A protein surface that mixes exposed hydrocarbon with charged groups poses a double problem: a partner has to cover the first while leaving the second either paired or in water. The site considered here, on 2-amino-4-hydroxy-6-hydroxymethyldihydropteridine pyrophosphokinase from Prevotellaceae, was such a surface. Leucines and a valine lay among glutamates, glutamines and an arginine, spread over helices, loops and a short stretch of strand. The partner was a 71-residue helical minibinder. Nothing was tested at the bench, and every structure and effect on binding described here was a computed prediction.

Target sequence: MIQKEHHIIISLASNINHEANLEAARTQLTQLLSEVHFTSAIYTEPVGNGQWSMVNGQWPKYLNQLCKGTTALGMNLLNEVLKEIEKRLGRTHNEDGIVTVDLDLLEYDGERFHHRDWERNYVKDLINEL

Starting binder: QNFMTPLEQADERALLILIDANERKLAALKEAGASKEAIQAVEDKIEELTELLEELARTVRKTIQRELFGQ

The two are predicted to dock like this:
């Protein structure tokens, strides 16, 4: 069987209106990918200050989740679609550090990207759910 | 009856999303009076995506012919 089917892992993250924004992202990914599986979503704390900082009443700072699935899209087209989904869900130019939804391709057919994210505890924990 | 596989359905949705995004970008560039080169680059992208969508359509037609006529 020729490789028309690519196995991928995507990271979902949000730092505002977390639950609603990740739910919208999951809906889009479910329509975009086949054989979709989402991990649980977990809140992450800022590293370095030891406590979540209350900025604009937001607490905790990020909600994180992973997704696996399959696609026939090449890596470049897949990344283009992920960027378009981010835009449609209300992502701005990030001038104020607001992240409505970040969708990052972490793995494509076993090749890893965003290596710093793979070092994060939430990724190490959530990957076991896939 | 839907003759498209789940993977083909996902590909169609992805291509339609990108075509729509680029058509809106093209309209915005024309409204803004962007350079001919910038406009052409987006038009070329739309053509590329459209060709991929047409290739998908051909694959689906072959599936339909096989399911209905045994070939």
């Amino acid at each position: 069987m020729i490789q028309k089917e690519h196995h991928i892992i995507i990271s979902l993250a949000s730092n505002i209106n977390h639950e609603a924004n990740l739910e919208a992202a999951r809906t889009q990914l479910t329509q975009l990918l086949s054989e979709v599986h989402f991990t649980s979503a977990i809140y992450t704390e800022p590293v370095g200050n030891g406590q979540w900082s209350m900025v604009n009443g937001q607490w905790p700072k990020y909600l994180n989740q992973l997704c696996k699935g399959t696609t026939a899209l090449g890596m470049n087209l897949l990344n283009e679609v992920l960027k378009e989904i981010e835009k449609r869900l209300g992502r701005t130019h990030n001038e104020d550090g607001i992240v409505t939804v970040d969708l990052d391709l972490l793995e494509y057919d076993g090749e890893r990207f965003h290596h710093r994210d793979w070092e994060r505890n939430y990724v190490k924990d959530l990957i076991n759910e896939l | 009856q839907n003759f498209m596989t789940p993977l083909e359905q996902a590909d169609e949705r992805a291509l339609l999303i990108l075509i729509d995004a680029n058509e809106r970008k093209l309209a915005a560039l024309k409204e803004a009076g962007a350079s001919k080169e910038a406009i052409q680059a987006v038009e070329d992208k739309i053509e590329e995506l459209t060709e991929l969508l047409e290739e998908l359509a051909r694959t689906v037609r072959k599936t339909i012919q096989r399911e209905l006529f045994g070939q």

The binder's first helix supplied most of the starting interface. Its Leu7, Ala10, Asp11 and Ala14 rested mainly on target loops, while its Ile17, Leu18 and Ala21 lay along the target helix bearing Leu77, Glu80, Val81 and Glu84. Salt bridges joined binder Asp20 to target Arg88 and, from the second helix, binder Lys45 to target Glu80.

The first mutant changed binder Ala21 to Asn, and its predicted affinity, set against the starting design, came out far behind. The alanine methyl had rested against target Glu84, whereas the asparagine mutant could not be placed reliably on the target. A larger, polar side chain may have had neither room nor a hydrogen-bonding partner there.

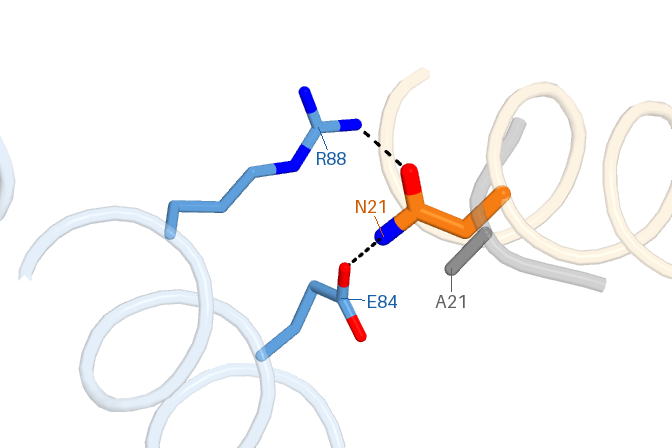
Binder Ala21 to Asn, with the old side chain in gray, the new one in orange, and target Glu84 and Arg88 in blue. Each close-up shows one of several predicted models, with close polar atoms joined by dashes; the text counts only contacts that most of the models share.

Changing binder Ala21 to Arg sharply lowered the modelled affinity. An arginine might in principle have paired with target Glu84, the residue that alanine touched, but no dependable complex emerged. Its bulk, and perhaps repulsion from target Arg88, plausibly outweighed any attraction.

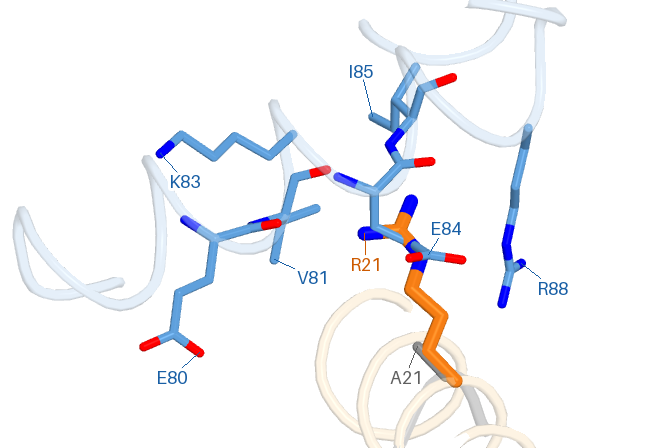
Binder Ala21 to Arg, overlaid on the earlier design's pose, near target Glu80, Val81, Glu84 and Arg88.

The Ala10 to Gln mutant seemed, by computation, to bind less strongly than the starting design. Ala10, earlier in the binder's first helix, had sat against Leu33 in a target loop, and with glutamine the binding arrangement became uncertain. A long polar side chain was probably a poor replacement for a methyl group close to a leucine.

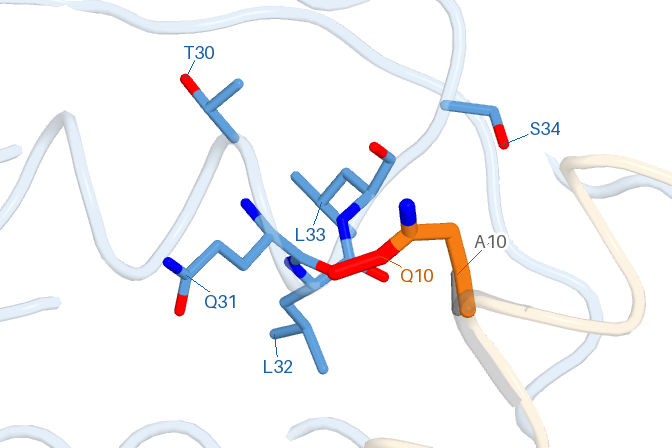
Binder Ala10 to Gln beside the target segment from Thr30 to Ser34.

With binder Ala21 changed to Ile, predicted affinity fell far short of the starting design's. The alanine contact with target Glu84 again gave way to an ill-defined complex. Since an amide, a cation and a branched hydrocarbon had all fared badly, the simplest inference was that size mattered most where these helices met.

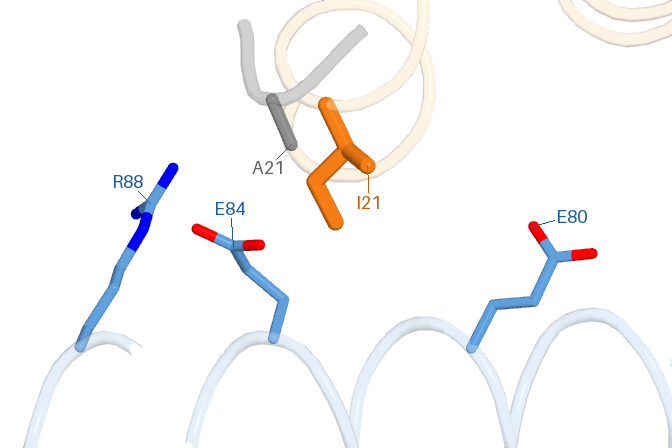
Binder Ala21 to Ile, with target Glu80, Glu84 and Arg88.

The substitution of binder Ile17 to His greatly reduced the expected affinity. This first-helix isoleucine had leaned on target Glu84 while its backbone formed a hydrogen bond with target Arg88. The mutant had no trustworthy bound position, which suggested that a flat, polar ring could not stand in for branched hydrocarbon against the glutamate's aliphatic stem.

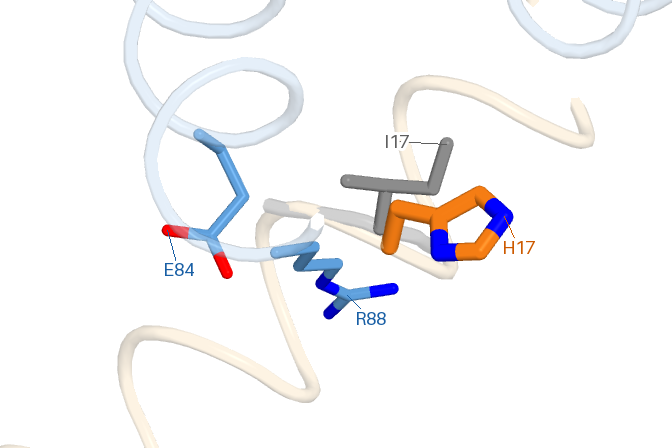
Binder Ile17 to His, superimposed on the earlier design's pose, with target Glu84 and Arg88.

The Glu8 to Gln mutant appeared in the prediction to bind far more strongly than the starting design. Neither side chain made a lasting target contact from this first-helix position, so direct contacts did not explain the result. Elsewhere, binder Ile17 gained packing against target Leu32, and binder Leu49 against target Leu77. Removing a negative charge may have eased the approach to a site bearing several glutamates. This mutant became the best design so far, and Gln8 was carried forward.

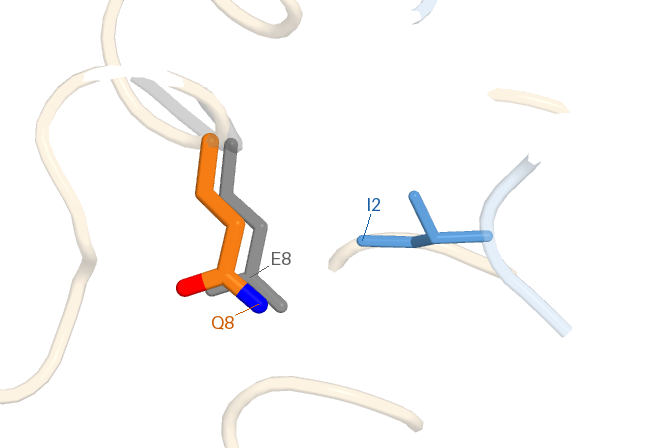
Binder Glu8 to Gln, shown with target Ile2.

When binder Ile17 was changed to Asp, computed affinity came out far behind that of the best design so far. The isoleucine had by now been nestled among target Leu32, Glu84 and Arg88, but with aspartate the model settled on no convincing complex. A short carboxylate would cover the leucine poorly and could repel Glu84. Together with the histidine result, this pointed to a need for aliphatic surface.

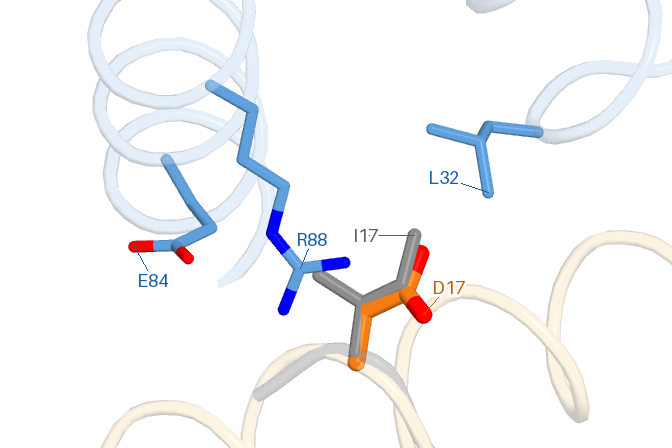
Binder Ile17 to Asp, laid onto the earlier design's pose, among target Leu32, Glu84 and Arg88.

Changing Lys45 to Arg, in the binder's second helix, lowered the predicted affinity. The salt bridge to target Glu80 survived, and binder Asp11 gained a hydrogen bond to the backbone of target Ala72. However, binder Leu18 and Leu49 both lost contact with target Leu77. The broader guanidinium group may have kept the ion pair at the expense of the neighbouring nonpolar packing.

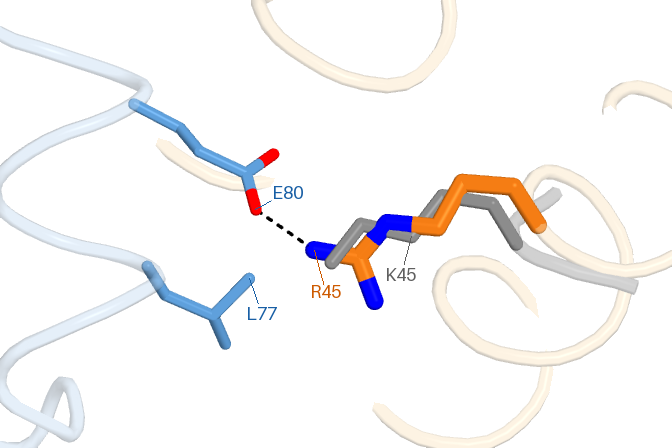
Binder Lys45 to Arg, with target Leu77 and Glu80.

The Ala14 to Glu mutant was predicted to bind much more weakly than the best design so far. Ala14, in the middle of the first helix's binding face, had pressed against target Leu73, and the glutamate left the binder's placement unresolved. Keeping the old arrangement would presumably have forced a larger, charged group into a close hydrophobic contact.

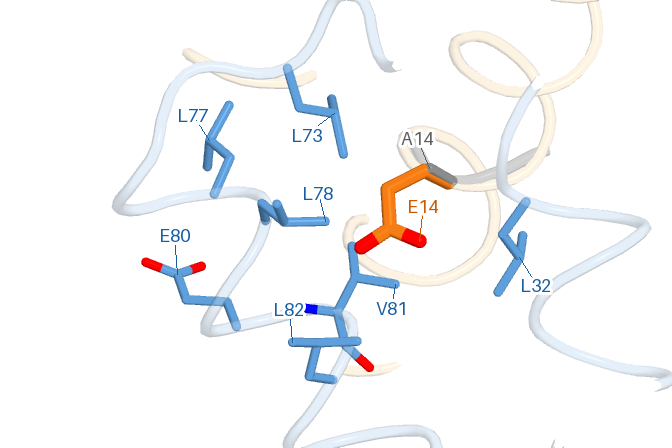
Binder Ala14 to Glu, overlaid on the earlier design's pose, with target residues including Leu32, Leu73, Leu77 and Val81.

For binder Leu49 to Met, the modelled affinity trailed the best design so far by a wide margin. Both side chains reached from the second helix to target Leu77, so the contacts gave no explanation. Possibly the branched leucine fitted better, or the more flexible methionine cost more to immobilize.

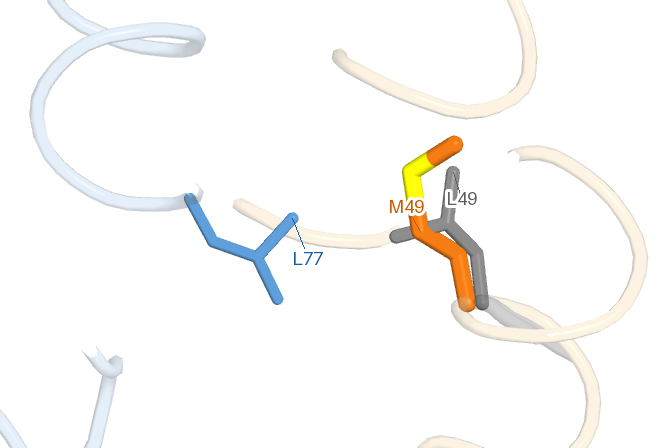
Binder Leu49 to Met beside target Leu77.

The substitution of binder Ala14 to Phe caused a large drop in predicted affinity. Although alanine's partner, target Leu73, was hydrophobic, the aromatic mutant yielded no reliable bound structure. Charge was therefore unlikely to be the whole explanation for the glutamate result, and the space probably held little more than a methyl group.

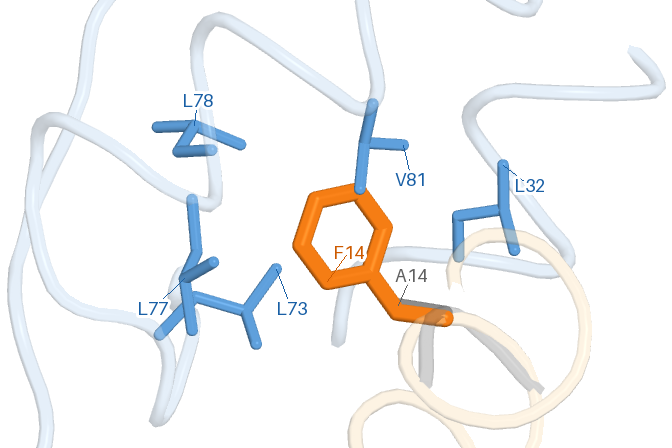
Binder Ala14 to Phe, superimposed on the earlier design's pose, among target Leu32, Leu73, Leu77, Leu78 and Val81.

The Ala10 to Phe mutant seemed in the model to bind far less strongly than the best design so far. In that design the binder's alanine touched target Leu32 and Leu33, and the ring kept these partners while adding target Gln31 and Ser34. Yet binder Leu7, Asp11 and Leu49 parted from target Ser34, Ala72 and Leu77, respectively. The ring may have acted as a wedge, gaining local contact while loosening the rest of the interface.

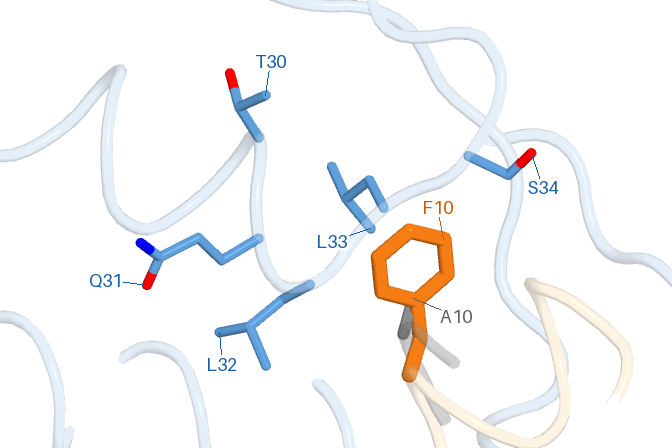
Binder Ala10 to Phe, with target Thr30, Gln31, Leu32, Leu33 and Ser34.

With binder Arg24 changed to Trp, expected affinity came out far below that of the best design so far. This arginine, late in the first helix, had no persistent target partner in that design, yet the mutant could not be positioned with any certainty. No lost arginine contact accounted for this. The charged residue may have supported the helix or the binder's charge balance in a way that a bulky indole could not.

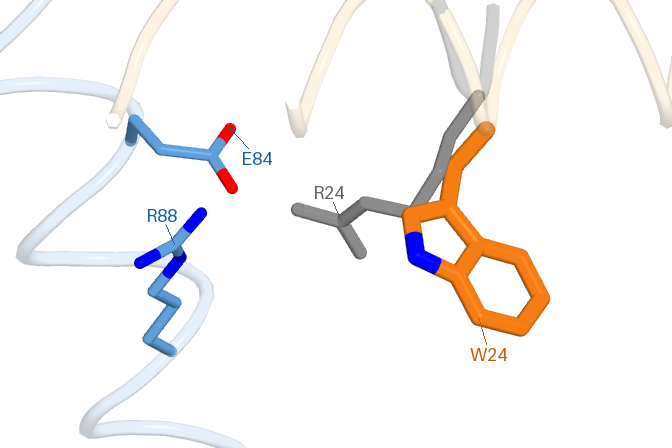
Binder Arg24 to Trp, shown with target Glu84 and Arg88.

Changing binder Ala14 to Arg cut the computed affinity severely. The binder adopted a different pose, in which the arginine had no steady partner to replace alanine's contact with target Leu73. Acidic, aromatic and basic replacements had thus all been costly, consistent with a tight limit on size.

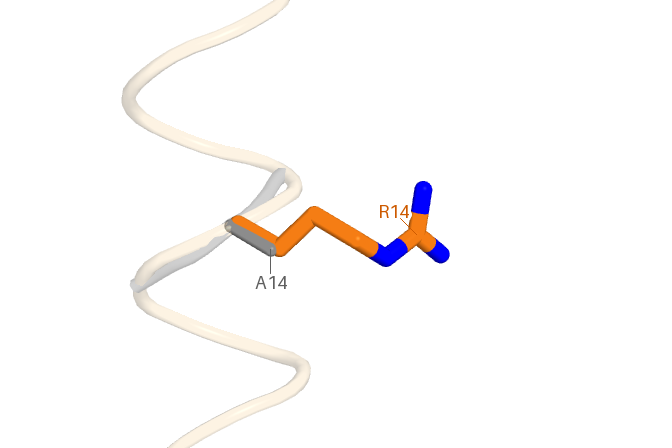
Binder Ala14 to Arg, with the earlier binder laid onto the mutant's pose and no target residue near enough to be drawn.

The Asp11 to Tyr mutant appeared, by prediction, to bind more strongly than the best design so far. The first-helix aspartate had touched only target Ala72, whereas tyrosine spread across target Gln3, Ala72 and Leu73. Binder Gln8 gained a hydrogen bond to target Gln3, and binder Thr59 one to the backbone of target Met1, although binder Leu7 lost its contact with target Ser34. These loops apparently had room for a ring, which could cover nonpolar surface better than a carboxylate, and shedding another negative charge may also have helped. Tyr11 was carried forward with Gln8.

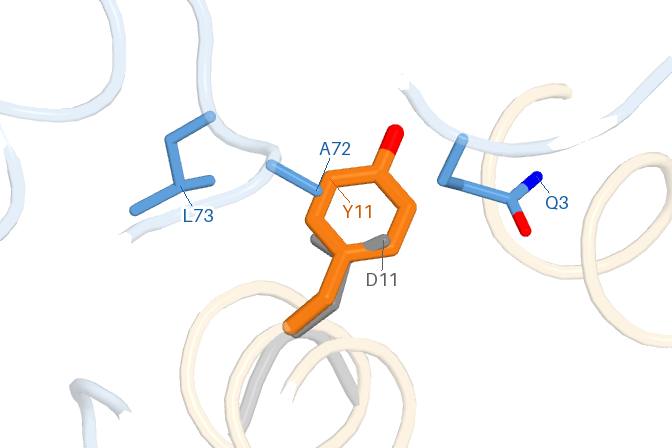
Binder Asp11 to Tyr, with target Gln3, Ala72 and Leu73.

For binder Ala10 to Ser, predicted affinity came out about even with the best design so far. Serine lay against target Leu32 and Leu33 just as alanine had. Beside the glutamine and phenylalanine results, this suggested that the position tolerated some polarity provided the side chain stayed small. Alanine was retained.

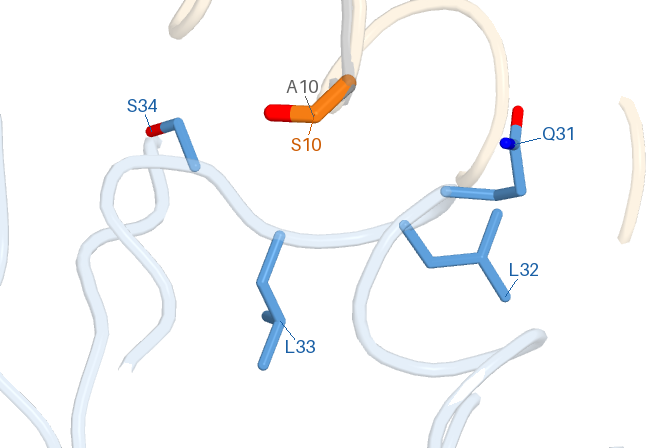
Binder Ala10 to Ser beside target Gln31, Leu32, Leu33 and Ser34.

The best design overall combined Glu8 to Gln with Asp11 to Tyr. Its interface was modelled with confidence, and it was predicted to bind far more strongly than the starting design.

Final binder: QNFMTPLQQAYERALLILIDANERKLAALKEAGASKEAIQAVEDKIEELTELLEELARTVRKTIQRELFGQ

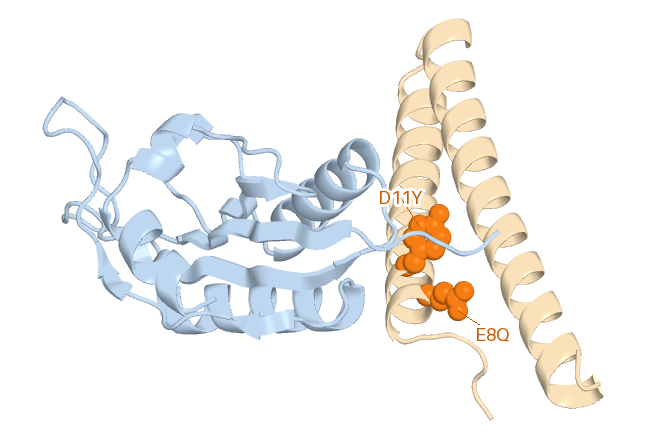
The whole final complex, with the target in pale blue, the binder in pale orange, and the substituted Gln8 and Tyr11 side chains as orange spheres.

For this target, the predictions favored a helix that presented small side chains where it came closest: alanine at binder position 14 against target Leu73, alanine at 21 against target Glu84, and alanine or serine at 10 against target Leu32 and Leu33. Branched aliphatic residues carried the surrounding packing, with binder Ile17 on target Leu32 and Glu84, binder Leu18 and Leu49 converging on target Leu77, and binder Leu7 along target Thr70 to Ala72. Near the target's N-terminus, neutral residues were preferred to acids, with glutamine at binder position 8 and tyrosine at 11. Salt bridges from binder Asp20 to target Arg88 and from binder Lys45 to target Glu80 completed the main interface, though the binder's Leu7, Leu18 and Asp20 were never varied.

The predictions argued against bulk at binder positions 10, 14 and 21, polar replacements at 17, and tryptophan in place of arginine at 24. They also disfavored seemingly conservative exchanges near target Leu77, where lysine served better than arginine at binder position 45, and leucine far better than methionine at 49.